User: The target is methionine--tRNA ligase from Lactobacillales, possibly just one domain of it.

Target sequence: MTFEEILPGLKAKKKYVRTGWGGAENYIQLFDSIEQNGVTLDVTPYFLINVSGEGEGFSMWSPTPCDVLANDWVEVHD

Starting minibinder, 80 residues: SMSRAELEAFENMLSYMERNPNPSEYESRQFAAFAGFFKQFAQSRLKSGKVSPDARKRLRSIAERADRVLDRLVELLLNQ

Where is the site?

Reply: It spans target strands and loops. Binder helix 2 lies across the target's Val43, Tyr46, Leu48 and Met60, while helix 3 meets its Ile34, Gln36, Val39 and Leu41. All structures and binding outcomes here are computed predictions, not measurements.

User: What does the binder mutation D71N do?

Reply: Asp71, on helix 3, hydrogen-bonds to target Gln36 and Asn37. Predicted binding is essentially unchanged, so the starting design stays. Asparagine keeps those bonds, suggesting that the charge is dispensable.

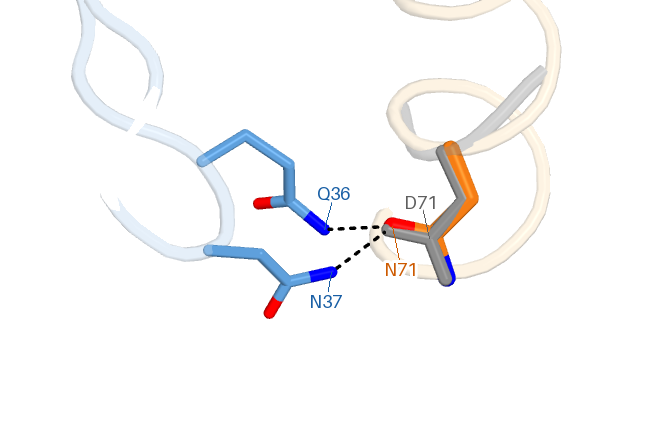
D71N beside target Gln36 and Asn37, with the old side chain gray, the new one orange and target residues blue. Each close-up shows one of several predicted models, with close polar atoms joined by dashes; only those that persist from model to model count as bonds in the text.

User: What about F41L, D67N and L78V?

Reply: Phe41 on helix 2 grazes target Phe58 and Ser59. On helix 3, Asp67 hydrogen-bonds to target Gln36, and Leu78 brushes target Val39. This mutant is predicted to bind more weakly. It cannot be placed reliably on the target, so contacts offer no explanation.

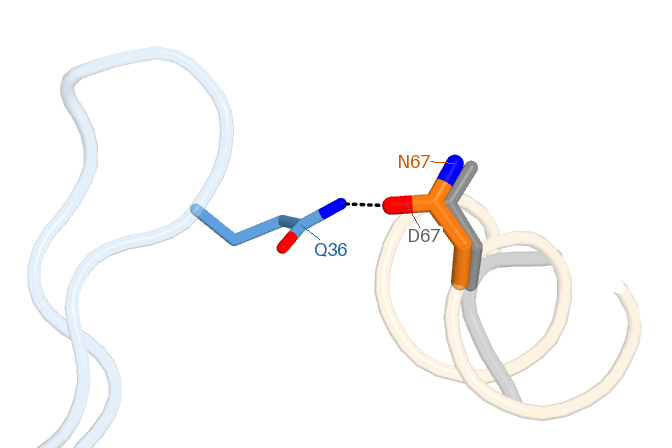
D67N with target Gln36.

User: And Q40P with L77K?

Reply: Gln40 on helix 2 skims target Leu48 and Phe58, while Leu77 on helix 3 rests against target Leu41. The pair is predicted to strengthen binding and is carried forward. Pro40 makes no lasting contact, but Lys77 hydrogen-bonds to the backbone of target Thr40. Lysine may suit an exposed strand edge, though contacts also shift elsewhere and neither mutation is tested alone.

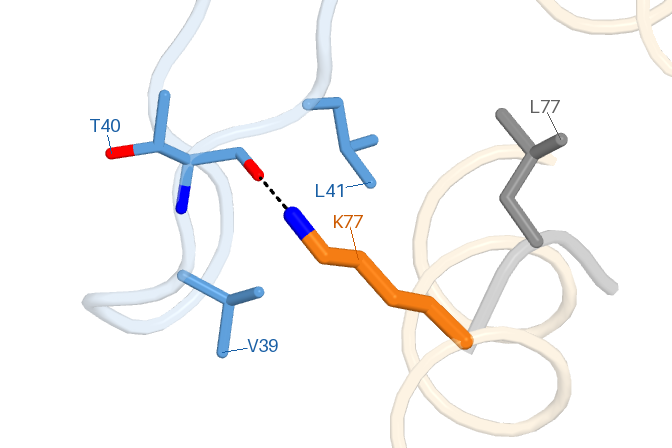
L77K with target Val39, Thr40 and Leu41.

User: How do F37Y and D67E fare on that design?

Reply: Phe37, on helix 2, nestles among target Leu48, Phe58, Ser59 and Met60; Asp67 bonds to target Gln36. The predicted effect is negative. Tyr37 loses target Phe58, while Glu67 keeps its bond. A hydroxyl may be unwelcome in this largely nonpolar patch, or the longer acid may fit less well.

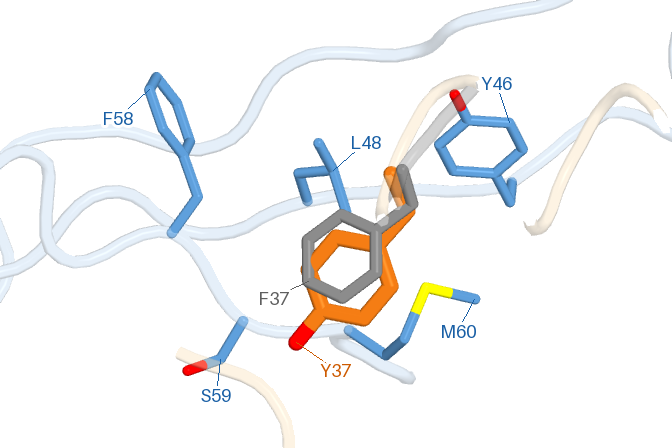
F37Y amid target Tyr46, Leu48, Phe58 and Met60.

User: What happens with R29K?

Reply: Arg29, on helix 2, lies against target Asp42 and Val43, forms a salt bridge with that aspartate, and shares a backbone hydrogen bond with target Thr44. The mutant is predicted to bind more tightly and becomes the best design so far. Lys29 keeps the packing and backbone bond but loses the salt bridge, so the contacts do not explain the gain.

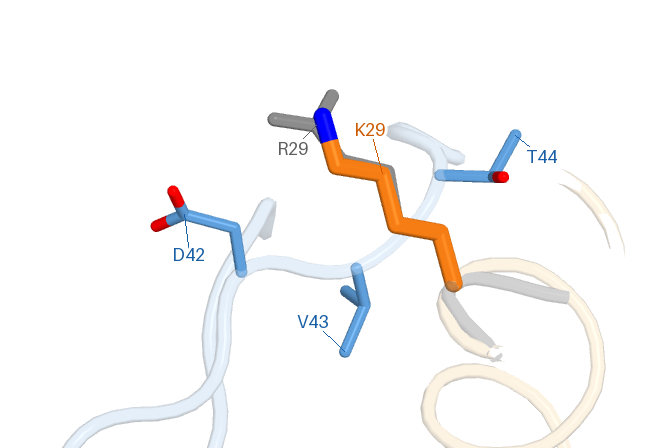
R29K beside target Asp42, Val43 and Thr44.

User: What if F37Y comes with D67N?

Reply: Phe37 now touches target Tyr46 as well as its earlier partners, and Asp67 still bonds to target Gln36. These mutations are predicted to weaken binding. Asn67 preserves the bond, but Tyr37 loses target Tyr46 and Phe58, and binder Phe34 leaves target Met60. Poorer aromatic packing is plausible, although Asn67 could contribute.

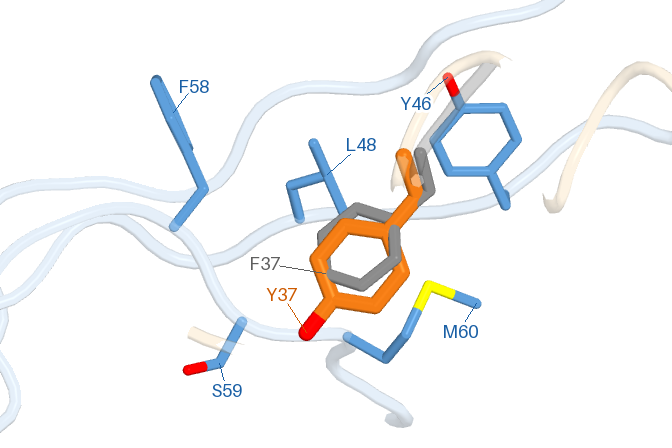
F37Y with target Tyr46, Leu48, Phe58, Ser59 and Met60.

User: How about A9G, D71N and V74A?

Reply: Ala9, on helix 1, has no stable target contact. Asp71 bonds to target Gln36 and Asn37, and Val74 on helix 3 meets target Gln36, Val39 and Leu41. The mutant is predicted to bind far more tightly, and all three mutations are kept.

Gly9 stays out of contact, Asn71 retains the bonds, and Ala74 gives up target Leu41. On helix 2, Pro40 and Ser44 now engage target Phe58, with Ser44 also touching target Gly57. The smaller alanine may let the binder settle differently, but its contribution is not isolated.

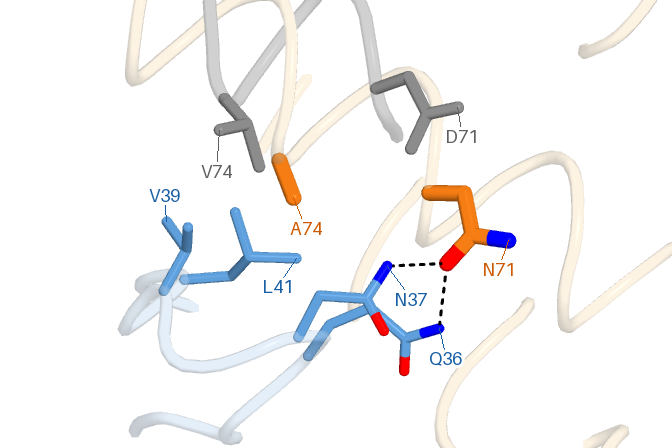
V74A and D71N with target Gln36, Asn37, Val39 and Leu41.

User: What do A33V, P40V and F41V do?

Reply: All sit on helix 2. Ala33 touches target Thr44 and Tyr46, Pro40 meets target Leu48 and Phe58, and Phe41 grazes target Phe58 and Ser59. The predicted effect is strongly negative. Each valine makes contact, yet binder Lys29 loses its packing and its backbone bond to target Thr44. The branched side chains may push that end of the helix away.

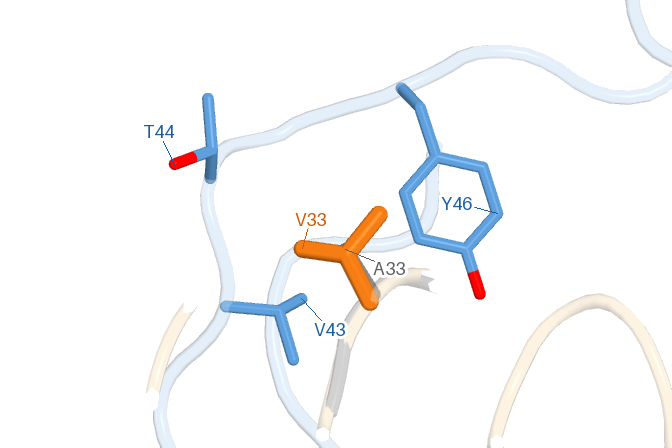
A33V beside target Val43, Thr44 and Tyr46.

User: And F41Y with S44H?

Reply: Phe41 has only its glancing contacts, while Ser44 sits against target Gly57 and hydrogen-bonds to the backbone of target Phe58. This mutant is predicted to bind much more weakly. Neither new residue holds a contact, and binder Pro40 and Arg45 lose their hold on target Phe58. Histidine may be too large for the close approach that serine allows, though tyrosine could also matter.

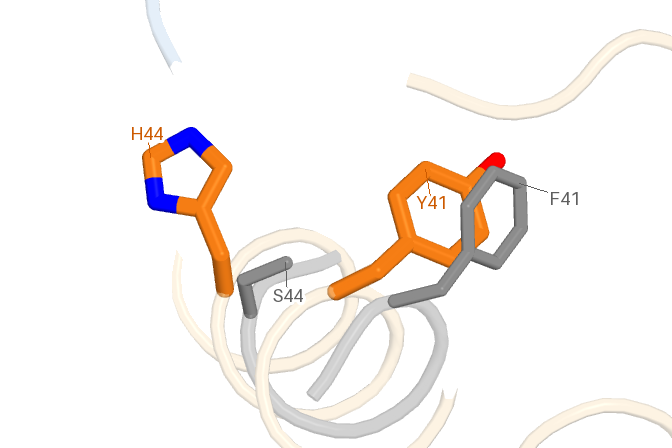
S44H and F41Y, with the old binder overlaid on the new pose and no target residue near enough to draw.

User: What does A32F do?

Reply: Ala32, on helix 2, tucks against target Leu41. The mutation is predicted to weaken binding greatly. No dependable bound arrangement emerges, so the new contacts are unknown, but there is probably too little room for a ring.

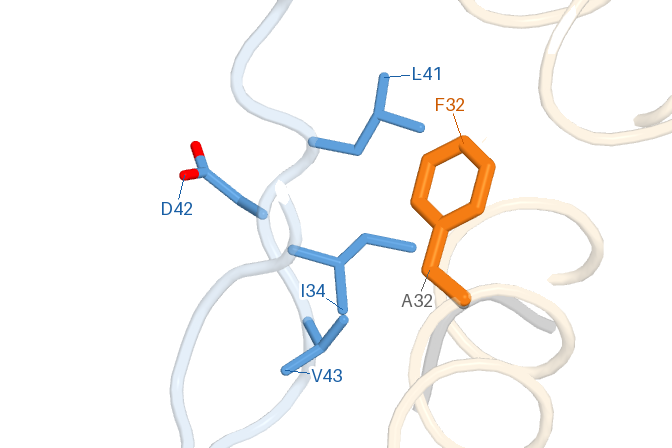
A32F with target Ile34, Leu41, Asp42 and Val43.

User: And Q30H?

Reply: Gln30, on helix 2, only brushes target Thr44. The predicted effect is neutral, so glutamine stays. Histidine leans on that threonine and hydrogen-bonds to it, perhaps gaining only enough to offset the cost of shedding water.

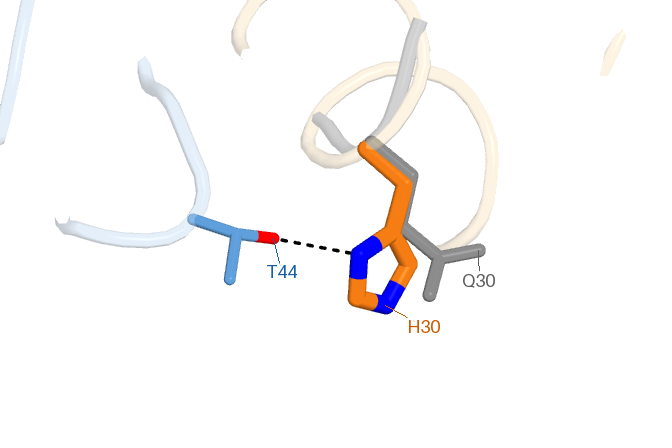
Q30H beside target Thr44.

User: How do F41V and D67Q compare with the best design so far?

Reply: Phe41 skims target Phe58 and Ser59, and Asp67 bonds to target Gln36. Together the mutations are predicted to weaken binding. Val41 contacts target Phe58 and Gln67 keeps the bond, but binder Pro40 and Leu70 lose target Phe58 and Ile34, respectively. The salt bridge from binder Lys50 to target Glu56 also disappears, suggesting a wider shift in fit.

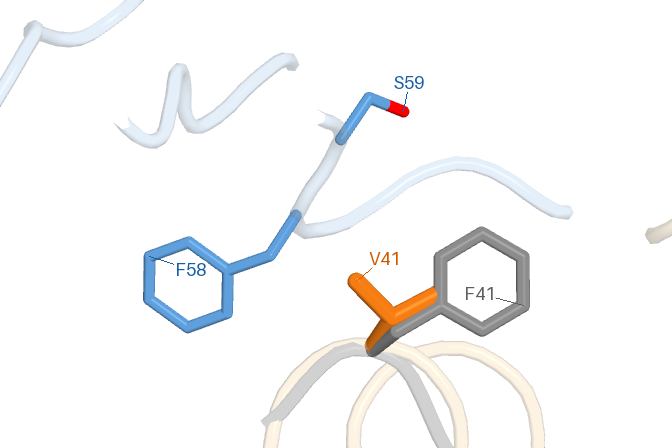
F41V with target Phe58 and Ser59.

User: What about D67E, L70A and L78Q?

Reply: Along helix 3, Asp67 bonds to target Gln36, Leu70 covers target Ile34 and Gln36, and Leu78 touches target Val39. The mutant is predicted to bind more weakly. Glu67 and Gln78 keep their partners, but Ala70 no longer reaches target Ile34. Reduced hydrophobic cover of the strands may be responsible.

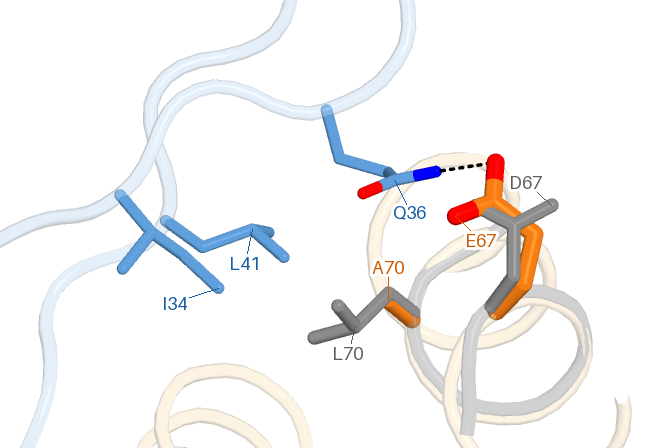
L70A and D67E with target Ile34, Gln36 and Leu41.

User: What happens with S48K and L78E?

Reply: Ser48, on helix 2, rests against target Glu56, and Leu78 against target Val39. Here the predicted effect is negative. Both replacements keep those contacts, but binder Lys50 loses its salt bridge to target Glu56. The added lysine may disturb that pairing, and glutamate is probably a poor neighbor for valine.

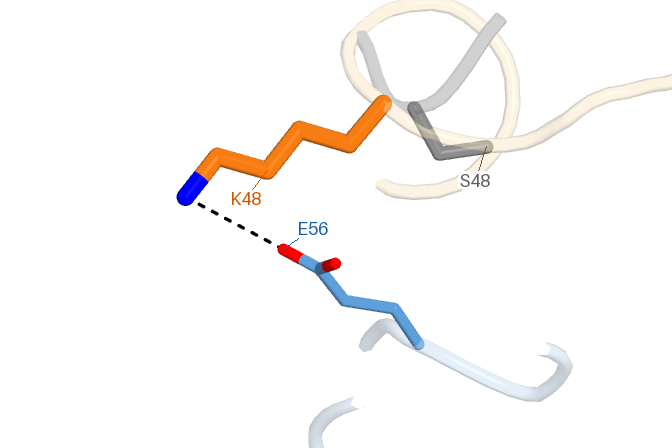
S48K beside target Glu56.

User: And F37Y with A74V?

Reply: Phe37 contacts target Leu48, Ser59 and Met60, while Ala74 meets target Gln36 and Val39. The pair is predicted to weaken binding sharply. Tyr37 adds a hydrogen bond to the backbone of target Met60, and Val74 regains target Leu41, but binder Ser44 and Arg45 lose their bonds to the backbone of target Phe58. This fits the idea that Ala74 helps helix 2 settle, although Tyr37 may share responsibility.

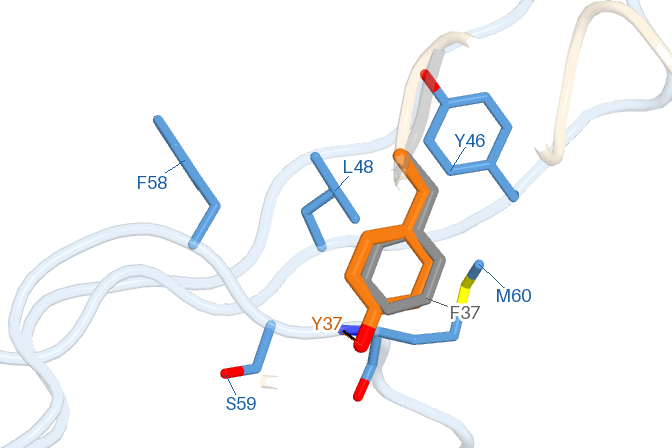
F37Y among target Tyr46, Leu48, Phe58, Ser59 and Met60.

User: What do R45W, S48N and L73F do?

Reply: Arg45, on helix 2, hydrogen-bonds to the target's Ser59 and Phe58 backbone. Ser48 touches target Glu56, and Leu73 on helix 3 meets target Leu41. The mutant is predicted to bind far more weakly. Trp45 instead contacts target Gly55 and bonds to target Glu56, Asn48 grazes target Gly55, and Phe73 keeps target Leu41. Binder Ala33, Pro40 and Ser44 all lose some packing, so the added bulk may unseat helix 2.

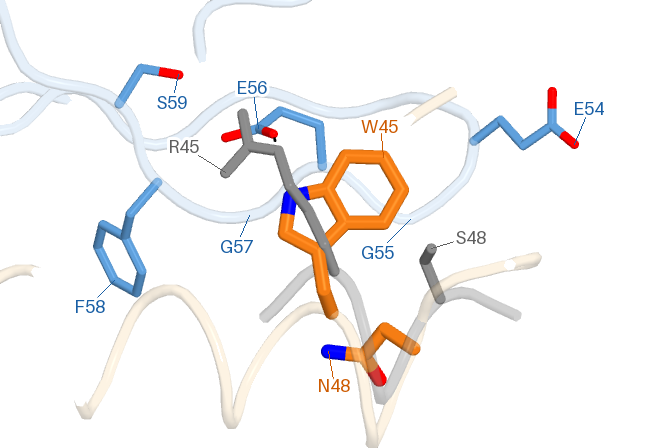
R45W and S48N along target Glu54 through Ser59.

User: Which design is best overall?

Reply: The one carrying A9G, R29K, Q40P, D71N, V74A and L77K. It is predicted to bind far more tightly than the start, with a confidently modeled interface.

Final sequence: SMSRAELEGFENMLSYMERNPNPSEYESKQFAAFAGFFKPFAQSRLKSGKVSPDARKRLRSIAERADRVLNRLAELKLNQ

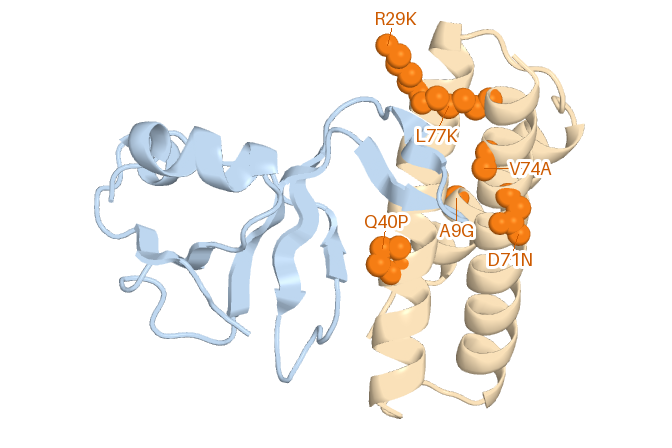
The final complex, with the target pale blue, the binder pale orange and side chains that differ from the start as orange spheres.

User: What does this target want from a binder?

Reply: The predictions favor two closely seated helices. On helix 2, that means lysine over arginine at 29, small residues at 32 and 33, and phenylalanine at 37 against target Leu48 and Met60. Binder Pro40 sits against target Phe58, whose backbone hydrogen-bonds with binder Ser44 and Arg45, while binder Lys50 pairs with target Glu56.

On helix 3, they favor Asp67 and either asparagine or aspartate at 71 for bonding to target Gln36, leucines at 70, 73 and 78 over the nonpolar strand residues, alanine at 74, and Lys77 reaching the target backbone.

They disfavor designs with added bulk at binder positions 32, 33, 44 or 74, tyrosine at 37, tryptophan at 45, polar residues at 78, or replacements for Phe41. Most of these preferences come from combined mutations, so they are less certain than those at 29 and 32.